# Refining a minibinder against an ABM domain-containing protein

The starting design is a 66-residue minibinder with two helices joined by a loop. It has no well-defined position on its target, an ABM domain-containing protein from Gammaproteobacteria.

Target sequence: MEKSKVSIYTFELNQGVSEEQLICASAQVDALLLRIDGFMYRSLTRIDGGQWQDIMYWNSEAARVRGNRIESSPAFDAFISLIDERTVSFQSNSIVTQVYPQMEVA

Starting design: EEEEEEDEETLLFRLRIGFQQAESAVEEAEEALENGDEEEAEEILMEIERILEWLIRRMRKIMRRR

Folding the sequences together gives this model.
Amino acid sequence: MEKSKVSIYTFELNQGVSEEQLICASAQVDALLLRIDGFMYRSLTRIDGGQWQDIMYWNSEAARVRGNRIESSPAFDAFISLIDERTVSFQSNSIVTQVYPQMEVA
Amino acid sequence: EEEEEEDEETLLFRLRIGFQQAESAVEEAEEALENGDEEEAEEILMEIERILEWLIRRMRKIMRRR
Repeated sequence: MEKSKVSIYTFELNQGVSEEQLICASAQVDALLLRIDGFMYRSLTRIDGGQWQDIMYWNSEAARVRGNRIESSPAFDAFISLIDERTVSFQSNSIVTQVYPQMEVA
Repeated sequence: EEEEEEDEETLLFRLRIGFQQAESAVEEAEEALENGDEEEAEEILMEIERILEWLIRRMRKIMRRR
């Protein structure tokens, strides 16, 4: 049984970048991720102090690693150009349990 | 003066994150092998190979540009 994974990136935006710019660029990255086999879910969230978290769920470790294929795309370049790379941290965790409303179950 | 650049800082950031992701993937592949899940381990290792090849190509790019 494959273990589902979560990727968590925490970051700040470059000076002068607006939230709307990030949201716009993020939508283009969504399209890339949706084509990656094993991609499950993404949330881009705000946290205190001008920080953001980009949280992605994958149905396996292989899928999580496969997600890196988006890095060759201009849409990813555009998204990352808005982010202050010196502030980025990355964490990946195994999902031990998850609960969801009875809406859709794959 | 404009190019697809500041690439240098962006490339270094992407390399740093890529190494972290590869390290995590190696750990998972080891666990899969310990559990006897050879197919899972092989799938993970194939994706690790892709990341490492990508990282090496980008590192060479940086070294050539200085």

None of these binders has been made or tested, and every structure and binding effect is a prediction. Each variant is built on the best design so far, the incumbent, and compared with it. Edits always refer to binder residues.

## 1. Q21N

Grafting Q21N onto the starting design improves its predicted grip on the target. The binder now settles into a pose in which N21, on helix 1, hydrogen-bonds to target Y9 and R64 and rests against N68 and F90. Its backbone also bonds to R64. Asparagine keeps glutamine's amide on a shorter arm, which may suit the spacing of these partners. This variant becomes the incumbent.

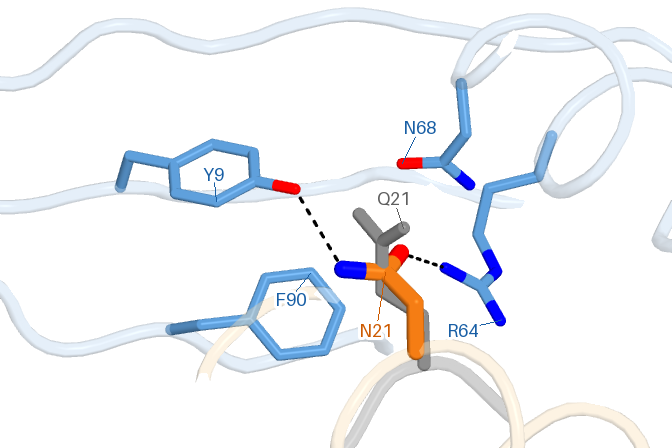
Q21N, with the old side chain in gray, the new one in orange and target Y9, R64, N68 and F90 in blue. In every panel, a dashed line is a polar contact in that particular model; only those that persist from model to model count as bonds in the text.

## 2. R16L

The binder with R16L is predicted to underperform the incumbent. R16, on helix 1, hydrogen-bonds to the backbone of target E85. Leucine's side chain cannot donate such a bond, and the binder no longer finds a reliable pose, suggesting that this polar link helps hold it in place. R16 stays.

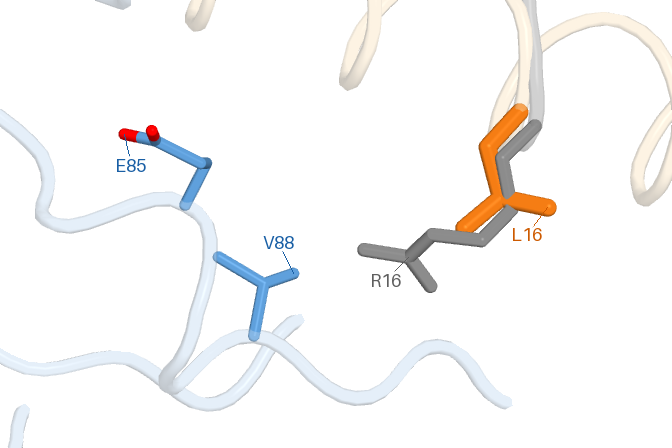
R16L beside target E85 and V88.

## 3. R14E

R14E versus the incumbent: much weaker predicted binding. R14, on helix 1, forms a salt bridge with target D77, hydrogen-bonds to the backbone of E71 and lies against F76. With glutamate, the pose becomes uncertain. The likely cause is repulsion, since a negative charge replaces a positive one near acidic target residues. The edit is dropped.

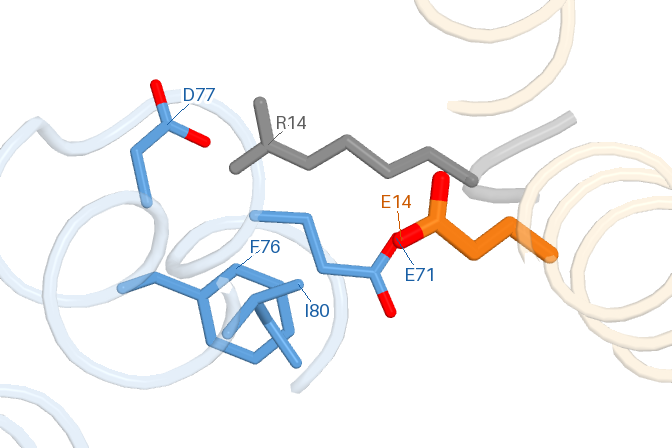
R14E with target E71, F76, D77 and I80.

## 4. L12H

The L12H variant is expected to keep roughly the incumbent's affinity. Neither leucine nor histidine at this helix 1 position touches the target consistently. Changes elsewhere may offset one another: binder I17 gains contact with target V88 and binder R58 pairs with D77, while binder R14 leaves F76 and N21 leaves N68. The incumbent stands.

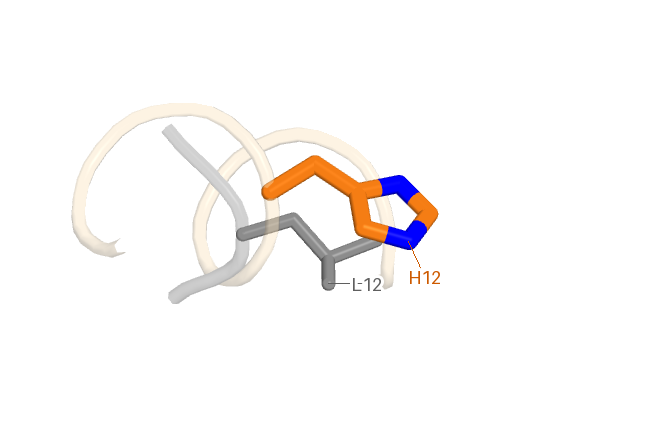
L12H, with no target residue close enough to be drawn.

## 5. L12H/A25G/W54R

L12H/A25G/W54R on the target: a probable improvement in modelled binding. On helix 1, H12 again has no lasting contact, and G25 keeps the backbone hydrogen bond that alanine makes to target E61. On helix 2, tryptophan merely leans on target E71, whereas R54 forms a salt bridge with it, lies against N68 and bonds to the N68 backbone. Binder R16 also gains a bond to the backbone of target V88.

Placing a positive charge beside E71 is a plausible source of the gain, but no variant isolates W54R or A25G. All three edits carry forward.

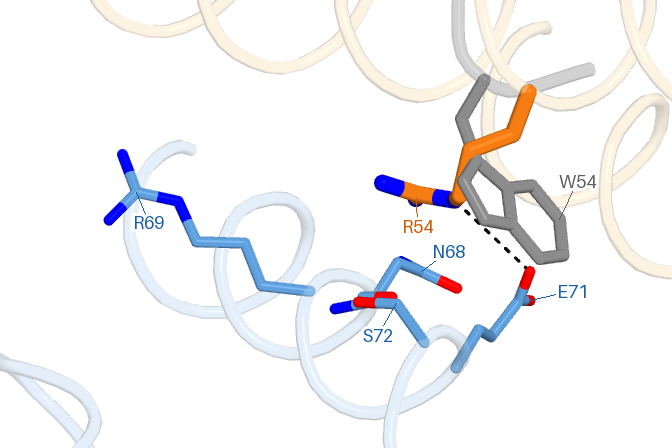
W54R with target N68, R69, E71 and S72.

## 6. R16L

Carrying R16L, the updated binder forms a predicted interaction that is weaker than the incumbent's. Arginine now bonds to the backbones of target E85 and V88, while leucine only grazes V88. Binder F13 picks up a backbone bond to E85, but binder E43 loses its contact with A62 and its salt bridge to R66. As in variant 2, the position seems to need a hydrogen-bond donor, and R16 is retained.

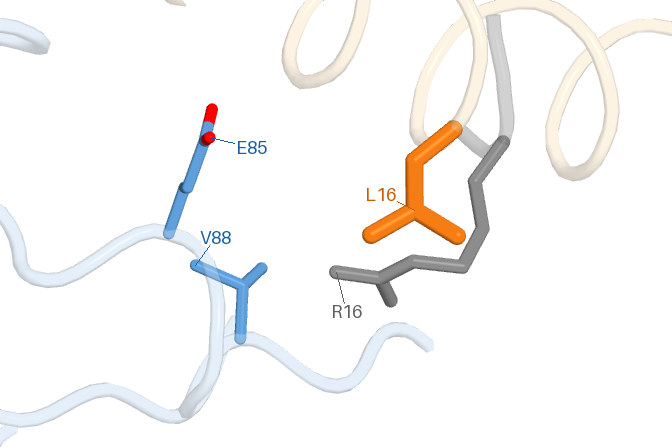
R16L in the updated binder, beside target E85 and V88.

## 7. E6Q

Adding E6Q to the incumbent tightens its computed hold on the target. E6, early in helix 1, has no consistent partner, whereas Q6 rests on target D77 and hydrogen-bonds to its backbone. Glutamine has a similar shape without the negative charge, which may ease the approach to this acidic patch. Binder R54 and R58 also gain contacts with target E71. The variant becomes the incumbent.

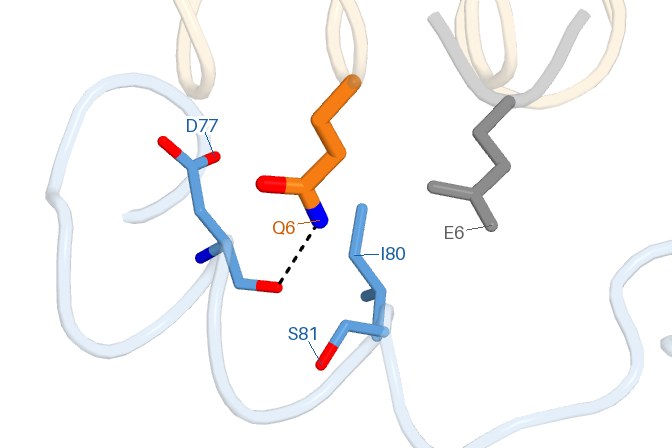
E6Q near target D77, I80 and S81, with the old binder laid onto the new pose.

## 8. R14M

The binder with R14M falls short of the incumbent in predicted affinity. Methionine still lies against target E71, but gives up arginine's salt bridges to E71 and D77 and its bond to the E71 backbone. Binder I17 gains contact with target V88, apparently too little to compensate. A long, flexible chain without the charge seems insufficient here, so R14 stays.

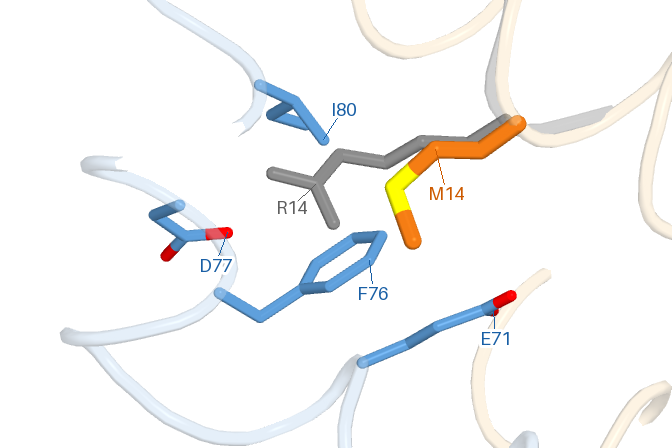
R14M with target E71, F76, D77 and I80.

## 9. R14K/I51V

R14K/I51V against the incumbent: stronger predicted binding. K14 keeps the salt bridge to target D77 and the bond to the E71 backbone. It gives up the E71 salt bridge but settles against F76 and I80. On helix 2, the smaller V51 keeps contact with target N68 and lets go of V65.

Helix 1 also changes partners. Binder F13 reaches target I83, I17 trades Y9 for F76, S24 bonds to R64, and N21 stops resting on N68 and F90. Lysine may fit well because it combines a charged tip with a slim hydrocarbon stem, though the credit cannot be divided between the edits. Both are kept.

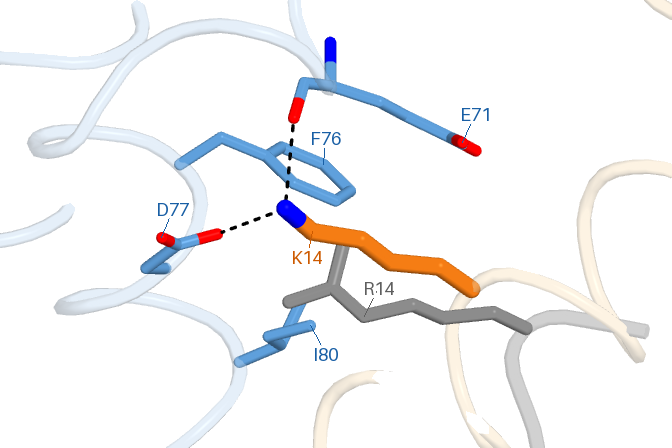
R14K with target E71, F76, D77 and I80.

## 10. S24A/R58K

The S24A/R58K variant is expected to gain affinity for the target. On helix 1, A24 gives up serine's hydrogen bond to target R64 and only brushes E61, R64 and F90. On helix 2, K58 preserves the salt bridge to target E71, while binder R54 gains packing and a salt bridge there.

The edited residues' own contacts do not explain the gain. Alanine's preference for helices or the better placement of R54 might contribute. This pair joins the incumbent.

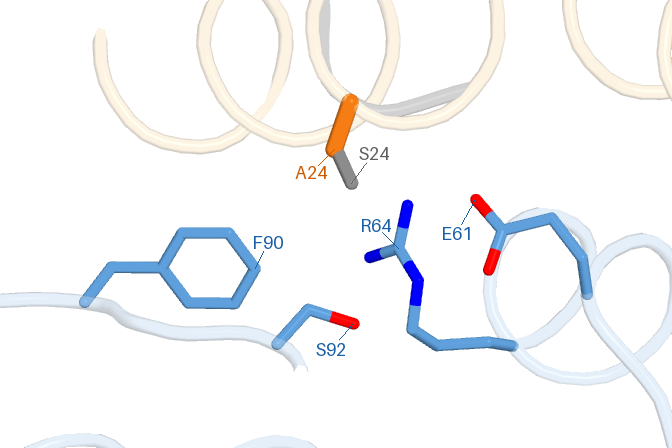
S24A near target E61, R64, F90 and S92.

## 11. E28D/I44N

E28D/I44N on the target: a probable impairment of modelled binding. D28, on helix 1, keeps the salt bridge to target K5 and the contact with E61, but its negative charge now sits close to that of E61. On helix 2, isoleucine rests against target E61 and A62; N44 keeps the former contact and hydrogen-bonds to the A62 backbone. Binder I17 also loses target F76. Repulsion, reduced nonpolar contact or both could be responsible, and neither edit is kept.

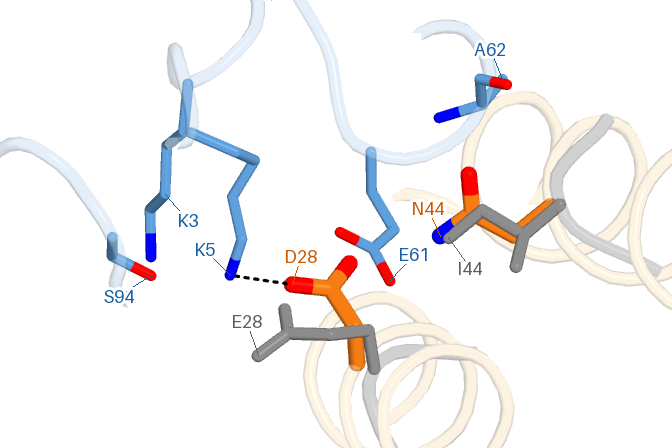
E28D/I44N with target K3, K5, E61, A62 and S94.

## 12. H12F/E47F/K58S

With H12F/E47F/K58S, the binder's computed interaction is far weaker than the incumbent's. H12 only skims target E85, and F12 finds no regular partner. On helix 2, F47 still lies against target V65 and R66, but loses glutamate's salt bridge to R66 and its contact with A62. S58, short and uncharged, no longer pairs with target E71.

Binder F13, I17 and R54 lose contacts too, although I17 and N21 regain earlier ones. Removing charge pairs along helix 2 is a likely cause, but the individual effects are unknown. The incumbent is unchanged.

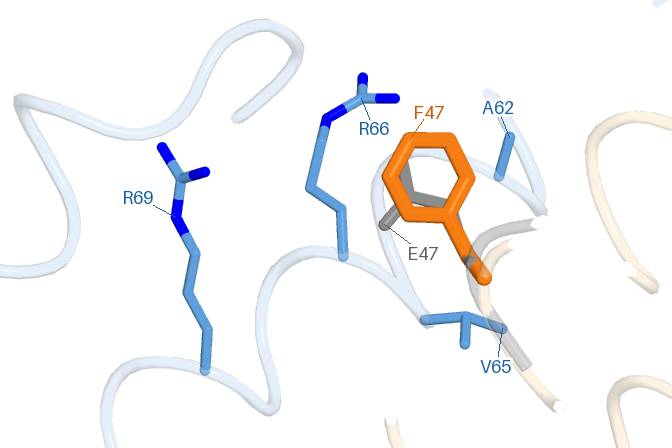
E47F with target A62, V65, R66 and R69.

## 13. I44K

Introducing I44K greatly loosens the incumbent's predicted grip. Isoleucine sits against target E61 and A62, and with lysine the binder has no dependable pose. A positive charge might seem a natural partner for E61, yet this result, together with variant 11, suggests that the spot prefers a compact nonpolar side chain. I44 stays.

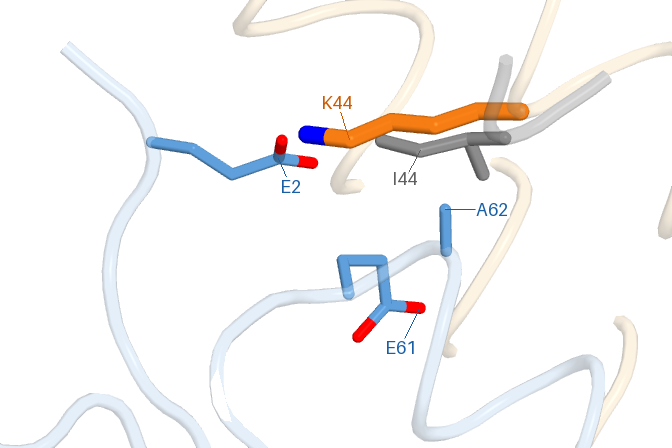
I44K near target E2, E61 and A62.

## 14. E9Y/F13R

The binder with E9Y/F13R is predicted to trail the incumbent by a wide margin. Both edits lie on helix 1. E9 has only a glancing contact with target E85, and Y9 has no stable one. F13 nestles among target I80, I83, E85 and V88, whereas R13 abandons them to lie against R86 and bond to its backbone.

Binder K14 also loses its hold on target E71 and F76, though N21 and R54 gain bonds to N68. Taking an aromatic ring from a largely hydrophobic patch probably matters most, but F13R is not tested alone. Both edits are discarded.

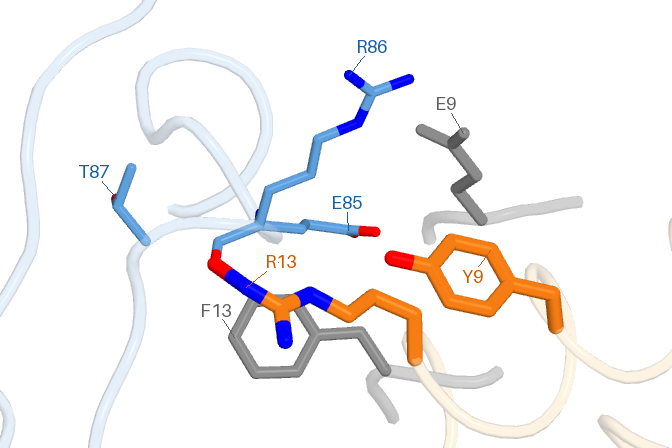
F13R and E9Y near target E85, R86 and T87, with the old binder laid onto the new pose.

## 15. Q6S/D37Y

Q6S/D37Y versus the incumbent: about equivalent in predicted binding. By this stage Q6 has no persistent target contact, and neither does S6. Both are neutral, consistent with the idea that E6Q helps by removing a charge. In the loop, Y37 replaces aspartate's hydrogen bond to the backbone of target M1 with packing against that residue. Binder E31 loses its salt bridge to target K3. These peripheral changes seem to be minor or to cancel, and the incumbent remains.

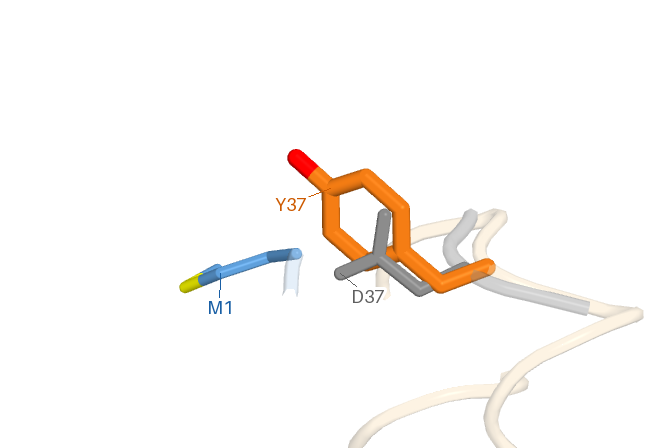
D37Y beside target M1.

## 16. K14W

The K14W variant is expected to lose much of the incumbent's affinity. Tryptophan still touches target E71 and F76, but loses the D77 salt bridge, the bond to the E71 backbone and the contact with I80. Binder F13, I17 and Q20 also come away from target I83, F76 and F90, respectively. The bulky ring may push helix 1 aside as well as removing a useful charge. K14 stays.

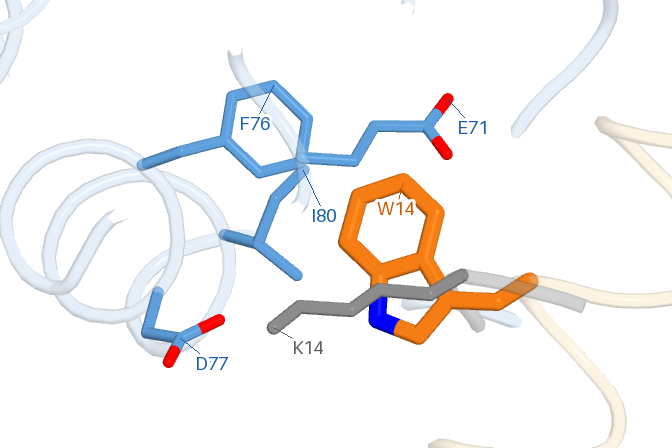
K14W with target E71, F76, D77 and I80.

## The best design

The overall best is variant 10, which carries E6Q/L12H/R14K/Q21N/S24A/A25G/I51V/W54R/R58K. It has a well-defined modelled interface and is predicted to bind far better than the starting design.

Final design: EEEEEQDEETLHFKLRIGFQNAEAGVEEAEEALENGDEEEAEEILMEIERVLERLIRKMRKIMRRR

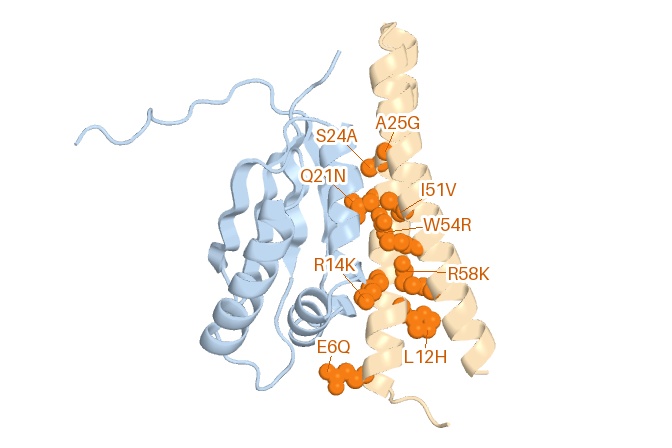
The final complex, with the target in pale blue, the binder in pale orange and side chains that differ from the start as orange spheres.

## What this target wants from a binder

On helix 1, the predictions favor a positive side chain at position 14, next to target E71 and D77. Lysine and arginine both serve, while glutamate, methionine and tryptophan fare worse. Binder F13 and I17 supply nonpolar cover for target I80, I83, V88 and F76. Position 16 favors arginine over leucine, probably for its bond to the target backbone at E85, and position 21 favors asparagine's short amide beside target Y9 and R64. Position 6 does better uncharged.

On helix 2, the favored arrangement puts nonpolar I44 against target E61 and A62, acidic E47 opposite R66, and basic residues at 54 and 58 beside E71. Binder E28 and E31, on helix 1, add salt bridges to target K5 and K3. The support for these charge pairs, as for F13, comes from modelled contacts and combined edits, so it is less direct. Positions 12 and 37 appear more tolerant.

The predictions argue against bringing negative charge toward target E71 and D77, putting charged residues in place of the binder's nonpolar contacts, and trading its salt bridges for hydrophobic bulk.